The target is a DUF3310 domain-containing protein from Mycolicibacter.

Target sequence: MSADMVNHPPHYGSHPSGIECIEITELCSFTLGNAIKYIWRAWDKGNLDEDLDKARWYLRRTAANGCASAPPFKAQQLLITAVTSDGNGRRAGLLSLIRIGRPLAASDLITDMIGNDR

Starting minibinder: MKEKIIKLINDALEGKLTLEEVNDKFHDLYVEATENGEEKFAELVAAAQSQGNRVQGYQDRLGESGEVQEKKFKKELKIFLEELKKVKEKVSQ

Here is the predicted structure of the unmutated complex.
């Protein structure tokens, strides 16, 4: 555990899979990796909409760079494990779309998740 | 852009910001540089944030104290400051 847990409790520890976010994101492009990072941590605190908004920006940027392809194969394998272990269906859904190379679909899904009153 | 990046790095080196605060502020600068078409500055900010992400992401796995991680991050920031200086000199001449 980090030495700063007392002053600023961690918003995300290990994922239920045991995989650390960095193990996936360091295999990815900068923009796709950051999208995954912000999705990974988004449900840990009351910063959900802010983190999802950042992730959406990076997903759109990834698509604009022509990186509509799936993440590298090793990252895809780690994402399958993370998704199948995740009890958070919305996070798993976003990560699943990223795994299959659909960053714009993930971006659109985020838009449906944030900013909606009903 | 260049002055905003230098200011942020200096604030981090002086201990005015945590690693998480610096990395979140690098996000803001990356968005700004990208939207302004300032590709070289966007690349530098992305490289700096990538190092911050690595330092922060491996902290819990390695069991290192936050103080040790902060020192590692500051070392990387000094390197990026020198790289930023070179970009300014090349463009200015």

All structures and effects on binding described here were inferred by computation, not observed in experiments.

The first step combined p.Glu20Asp and p.Gln59Glu in the binder and left predicted binding about the same. Glu20, in helix 2, had formed a salt bridge with the target's Arg41, whereas the shorter aspartate only grazed Lys45. Position 59, in helix 3, made no lasting contact in either form. New contacts from the binder's Asn53 and Gln56 to the target's Lys37 may have offset the lost bridge. The starting design remained the current lead.

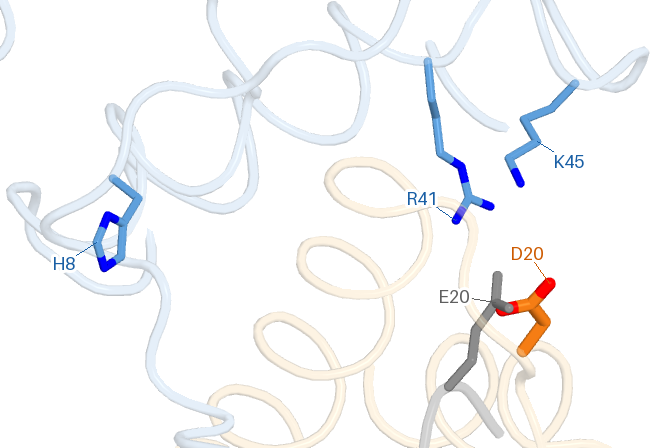
The p.Glu20Asp change beside target residues His8, Arg41 and Lys45, with the old side chain in gray, the new one in orange and the target's residues in blue. Only one of the repeated predictions is pictured each time, with dashes for its possible hydrogen bonds; the discussion ignores those that don't recur across predictions.

With p.Ala46Val and p.Gln49Met, both in helix 3, the prediction again hardly moved. Valine lay against the target's Phe30, as alanine had. Gln49 had packed on the same ring and hydrogen-bonded to the target's Asn34; methionine gave up that bond, kept Phe30 and reached Tyr38. The patch seemed to tolerate a nonpolar replacement, but neither change was kept.

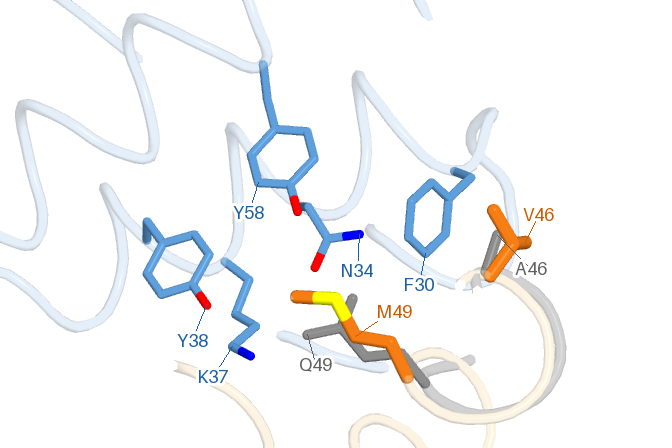
The p.Gln49Met and p.Ala46Val changes with target residues Phe30, Asn34 and Tyr38.

At the same positions, p.Ala46Leu and p.Gln49Leu came out far behind in the prediction and were dropped. No reliable binding arrangement emerged, so the new contacts could not be assessed. One or both leucines may have fitted poorly against the target's Phe30, where the original residues had rested.

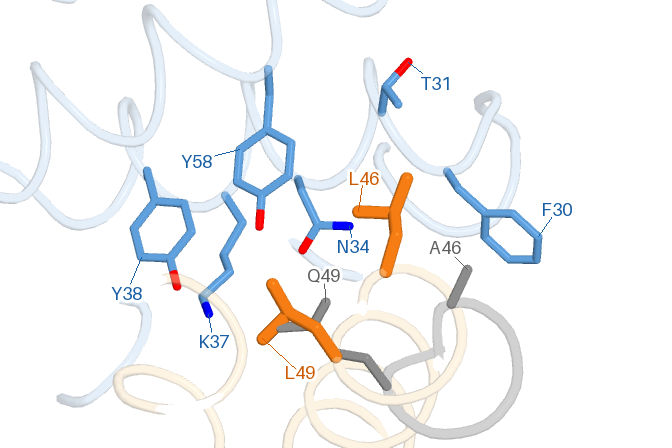
The p.Gln49Leu and p.Ala46Leu changes near target residues Phe30, Asn34 and Tyr38.

Next, p.Gln49Ile alone gave a predicted gain and became the current lead. Isoleucine retained the packing on the target's Phe30 without the hydrogen bond to Asn34, and the binder's Thr34 lost touch with the target's Arg61. The gain therefore did not come from added contacts. Plausibly, a compact hydrocarbon branched near the backbone suited the aromatic surface better than glutamine, whose amide is costly to remove from water.

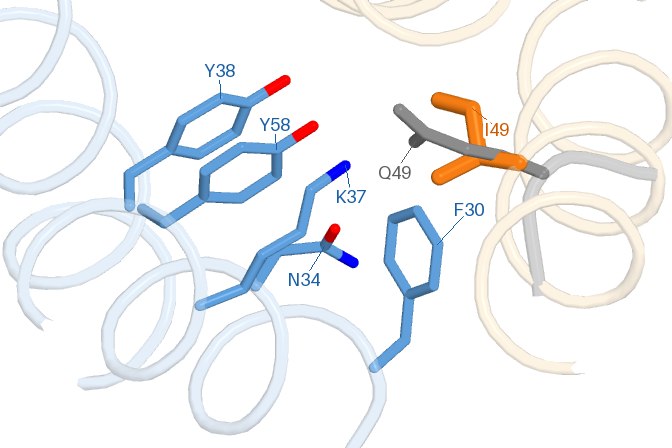
The p.Gln49Ile change among target residues Phe30, Asn34 and Tyr38.

A design carrying p.Asp24Tyr and p.Arg61Tyr was expected to be a weaker binder and was set aside. Asp24, in helix 2, had formed salt bridges with the target's Arg41 and Lys54 and a hydrogen bond with Tyr38. Tyrosine instead packed against Tyr38, Glu50 and Lys54 and hydrogen-bonded to Asp51. In helix 3, Arg61 had lain along the target's Glu20 and Glu23, and its replacement kept only Glu20. Both changes removed a charge facing opposite charges, a likely cost even though the binder's Asp28 now paired with Lys54.

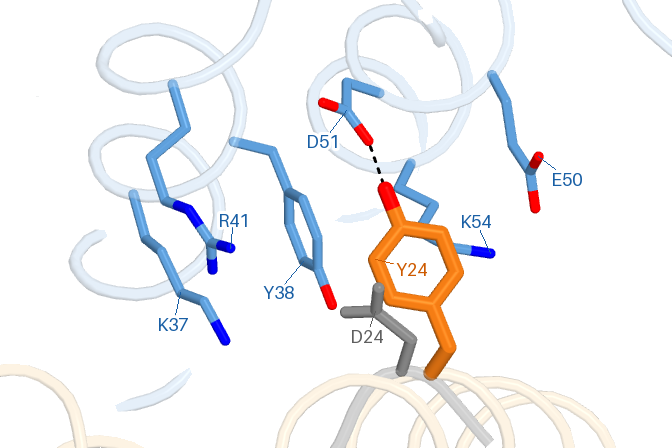
The p.Asp24Tyr change with target residues Tyr38, Arg41, Glu50, Asp51 and Lys54.

The pair p.Glu20Ala and p.Glu35Gln, both in helix 2, brought a predicted loss and was not retained. The binder's Glu20 had been bridging the target's Arg41 and Lys45, which alanine could not do. Glu35 had accepted a hydrogen bond from the target's Trp57, and the neutral glutamine did not sustain it. Either carboxylate, or both, could have mattered.

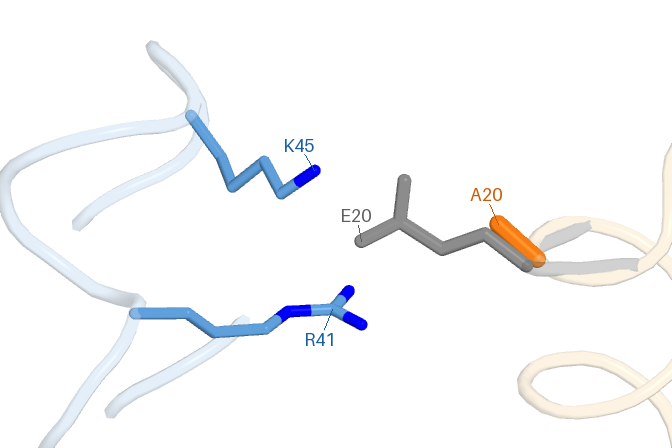
The p.Glu20Ala change opposite target residues Arg41 and Lys45.

Lengthening an acid in helix 3 with p.Asp60Glu made no appreciable difference to the prediction. Asp60 had sat close to the like charge of the target's Glu20, while glutamate merely brushed Tyr12. Any relief from repulsion may have been cancelled by loss of the hydrogen bond between the binder's Tyr58 and the target's Glu26. The aspartate stayed.

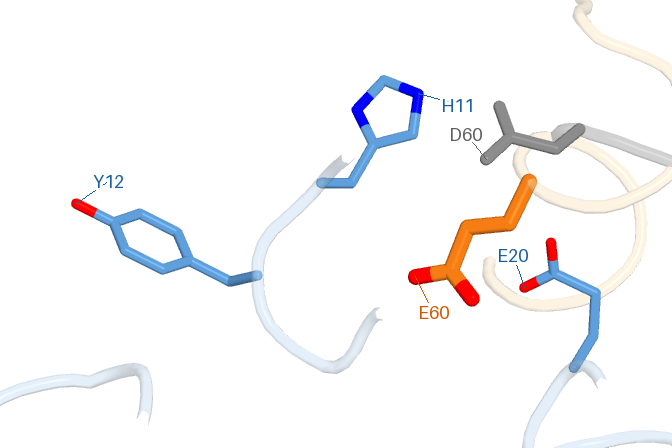
The p.Asp60Glu change near target residues His11, Tyr12 and Glu20.

When p.Asn53Gln and p.Gln56Asn swapped the amides in helix 3, the design was predicted to bind much more weakly. Asn53 had hydrogen-bonded to the target's Asn34 and Lys37, but the longer glutamine held only Asn34. Shortening residue 56 removed its faint touch on Lys37 as well. Although the binder's Asp24 picked up that lysine, the result suggested that the reach of these amides mattered, hydrogen bonds being sensitive to distance and angle. The swap was discarded.

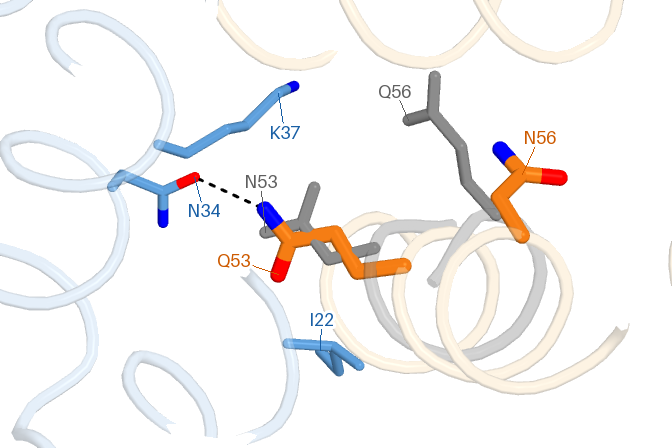
The p.Asn53Gln and p.Gln56Asn changes with target residues Ile22, Asn34 and Lys37.

After p.Ala46Arg, predicted binding was essentially level with the current lead, which stood. Arginine packed on the target's Phe30 just as alanine had, and the binder's Arg61 slipped off the target's Glu23. Position 46 apparently had room for a long, flexible side chain, perhaps with its charged tip in water, but gained nothing from it.

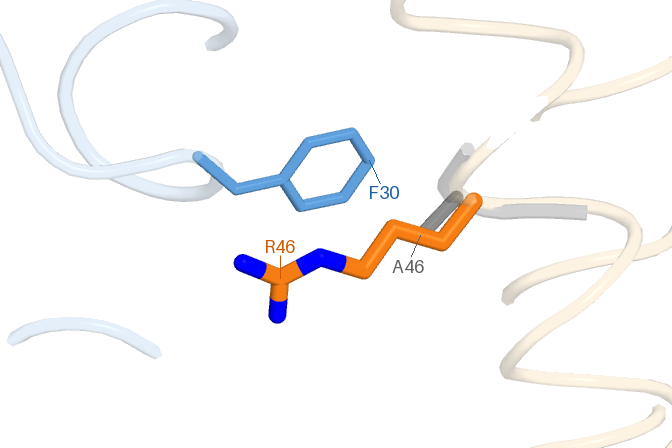
The p.Ala46Arg change beside the target's Phe30.

The step that introduced p.Gly57His and p.Leu77Asn came out ahead in the prediction, and both were carried forward. Gly57, in helix 3, had scarcely met the target's Ile22; histidine supplied a ring that packed against Ile22 and Glu20. Position 77, in helix 4, had no sustained contact before or after.

The binder also shifted on the target. Its Arg54 now rested on Ile22 and formed a salt bridge with Glu26, Thr34 regained the target's Arg61, and Asp60 escaped the repulsion from Glu20. In exchange, the binder's Tyr58 lost its bond to Glu26, and its Arg61 no longer packed on Glu23. Filling the space beside glycine was a plausible source of the gain, though the changes were never tested separately.

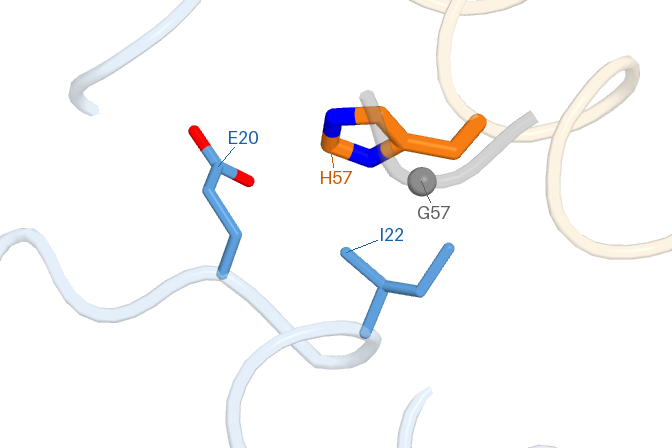
The p.Gly57His change with target residues Glu20 and Ile22.

Adding p.His27Phe and p.Gln56Glu produced a design predicted to bind more tightly, and it became the current lead. His27, in helix 2, had packed on the target's Lys54 and Tyr58 and hydrogen-bonded to the latter. Phenylalanine lost the bond but extended the packing to Trp57, as suits a nonpolar ring among aromatic neighbors. Gln56 had no stable partner, whereas glutamate formed salt bridges with the target's Lys37 and Arg41. The binder's Asp24 meanwhile released Arg41 and Tyr38. Both changes made chemical sense, and their shares of the gain were unresolved.

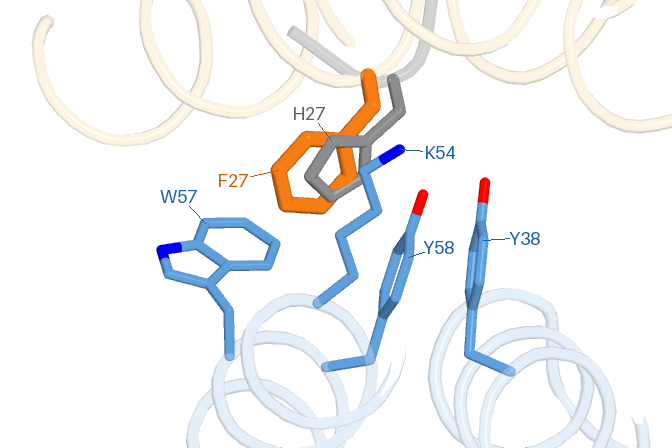
The p.His27Phe change among target residues Tyr38, Lys54, Trp57 and Tyr58.

A large predicted loss followed p.Ala46Val with p.Ile49Leu, and neither was kept. Both new residues still packed on the target's Phe30, so the local contacts explained little. Farther away, the binder's Glu20 lost its bridge to Arg41, and Asp24 neared the like-charged Glu50 of the target. Valine had been tolerated alongside Met49, while both designs with Leu49 fared very badly. This cast suspicion on leucine's shape, which branches farther out than isoleucine's, although it was never tried alone.

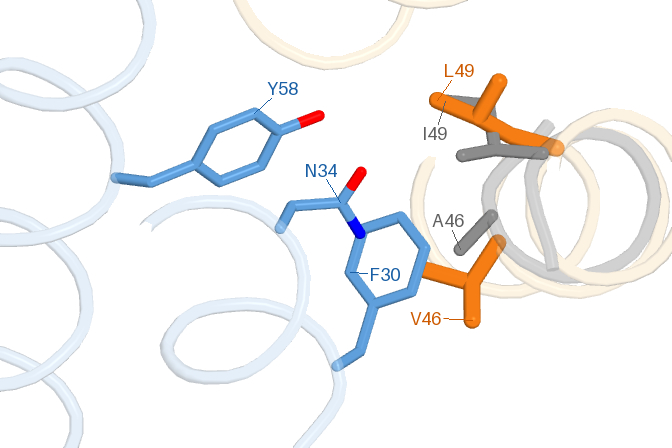
The p.Ile49Leu and p.Ala46Val changes with target residues Phe30, Asn34 and Tyr58.

With p.Glu56Leu and p.Glu64Ile, the design fell behind in the prediction and was abandoned. Leucine lost the salt bridges to the target's Lys37 and Arg41 and found no substitute. Glu64 had only skimmed the target's Ser14, and isoleucine packed on His11 in the same loop. Neither this nor the return of the binder's Asp24 to Tyr38 and Arg41 appeared to make up for the missing charge at 56.

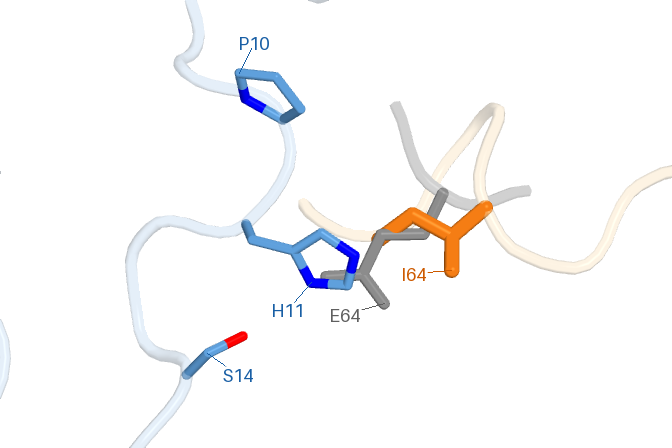
The p.Glu64Ile change near target residues Pro10, His11 and Ser14.

Introducing p.Ser50Phe and p.Arg54His into helix 3 gave what was expected to be a weaker binder, so the current lead was unchanged. Despite its size, phenylalanine made no more than serine's glancing contact with the target's Phe30. Histidine kept the packing on the target's Ile22 but reduced the salt bridge with Glu26 to a hydrogen bond. A shorter, mostly neutral side chain was probably a poorer match for that acid.

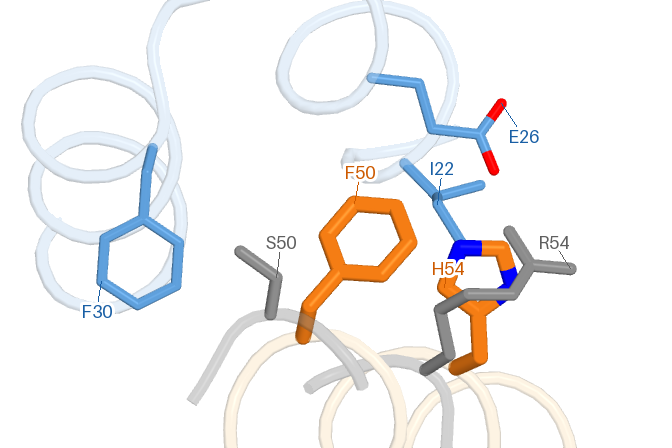
The p.Arg54His and p.Ser50Phe changes with target residues Ile22, Glu26 and Phe30.

For p.Val31Pro with p.Glu56Met, the predicted loss was large, and both were rejected. Methionine only brushed the target's Arg41, forfeiting the bridges to it and Lys37. Proline still touched the target's Trp57, as valine had, but the binder's Phe27 left that ring and picked up Tyr38. Proline cannot donate a backbone hydrogen bond and may have distorted helix 2, compounding the loss of charge.

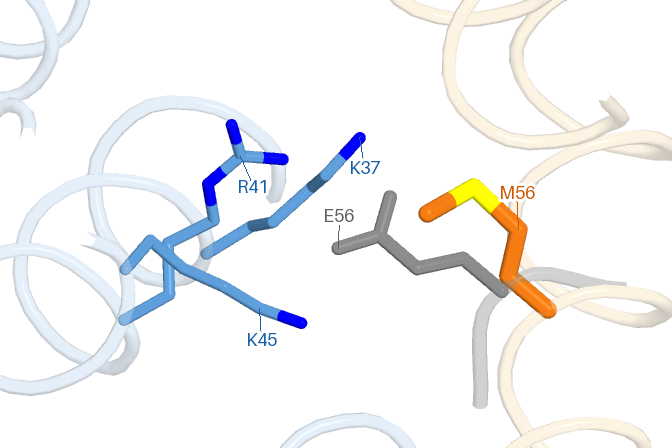
The p.Glu56Met change facing target residues Lys37, Arg41 and Lys45.

Trimming helix 2 with p.Phe27Leu and p.Val31Ala put the design far behind in the prediction, and it went no further. Leucine left the target's Lys54 and Trp57 and lay against Asn34, Tyr38 and Tyr58, with a backbone hydrogen bond to Tyr58. Alanine still reached Trp57. The binder shifted, and its Asp28 replaced Asp24 as the partner of Lys54. The smaller side chains probably covered the target's aromatic surface less well.

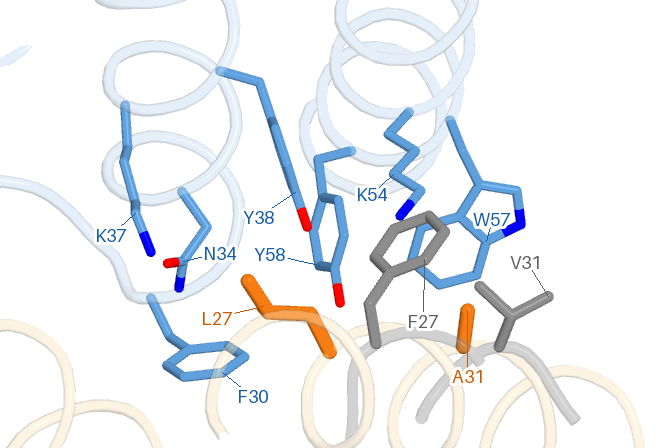
The p.Phe27Leu and p.Val31Ala changes among target residues Asn34, Tyr38, Lys54, Trp57 and Tyr58.

The single change p.Ala46Thr yielded neither a predicted gain nor a loss and was not adopted. Threonine preserved the contact with the target's Phe30, and a new salt bridge between the binder's Glu39 and the target's Arg61 brought no evident benefit. Position 46 again seemed permissive.

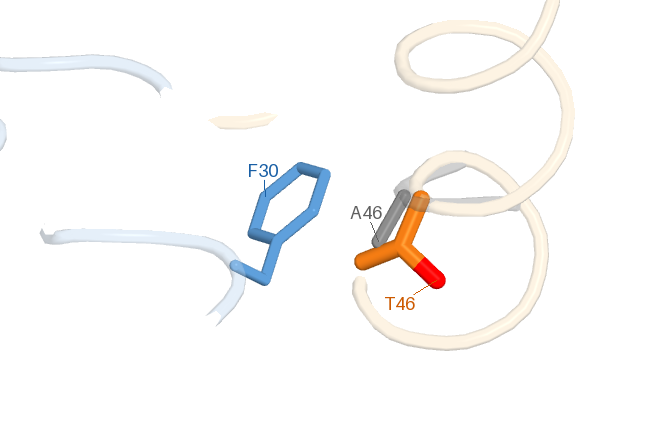
The p.Ala46Thr change beside the target's Phe30.

With p.Ala46Trp and p.Asp60Trp, the design was expected to be a much weaker binder, and it was discarded. Trp46 still packed on the target's Phe30. Asp60 had by now been resting on the target's Tyr12 and forming a salt bridge with Lys45; tryptophan kept Tyr12 and added Arg41 but lost the bridge. The binder moved, and its Arg54 came away from the target's Ile22. One or both bulky rings may have forced a poorer fit.

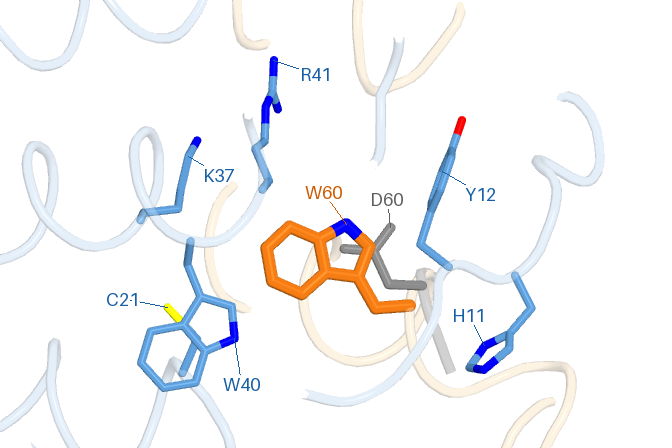
The p.Asp60Trp change, with the old binder overlaid on the new pose, near target residues His11, Tyr12, Trp40 and Arg41.

The best design overall carried p.His27Phe, p.Gln49Ile, p.Gln56Glu, p.Gly57His and p.Leu77Asn. It was predicted to bind much more tightly than the starting design, with a confidently modelled interface.

Final sequence: MKEKIIKLINDALEGKLTLEEVNDKFFDLYVEATENGEEKFAELVAAAISQGNRVEHYQDRLGESGEVQEKKFKKENKIFLEELKKVKEKVSQ

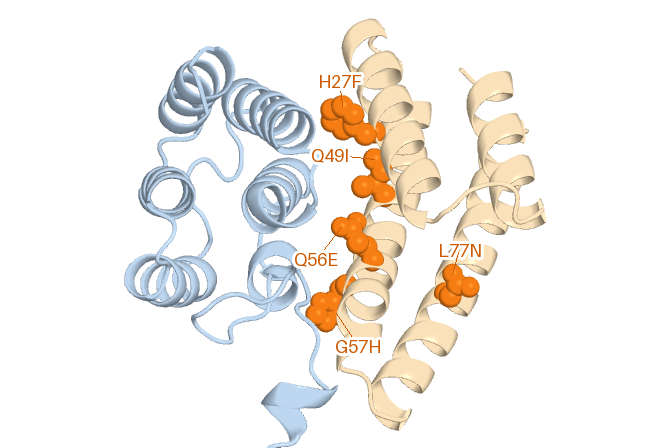
The whole final complex, with the target in pale blue, the binder in pale orange and the side chains that differ from the start as orange spheres.

The predictions favored a binder that covered the target's aromatic surface of Phe30, Trp57 and Tyr58 with well-fitted side chains. Helix 2 provided aromatic rings at 27 and 30, supported by Val31 and Thr34, with Glu35 hydrogen-bonding to Trp57. Helix 3 provided isoleucine at 49, the only change to give a predicted gain alone. At 46, alanine was sufficient.

Around this core, the predictions favored complementary charges. Binder acids at 20, 24, 56 and 60 met the target's Lys37, Arg41, Lys45 and Lys54, while binder arginines at 54 and 61 met the target's Glu26 and Glu20. The short amide of Asn53 linked the target's Asn34 and Lys37, and the ring of His57 covered its Ile22.

The predictions argued against leucine at 49, smaller residues at 27 and 31 together, proline within helix 2, swapping the amides at 53 and 56, tryptophans at both 46 and 60, and neutral replacements for the paired charges. These cautions came from combined changes, so they apply less surely to any single residue.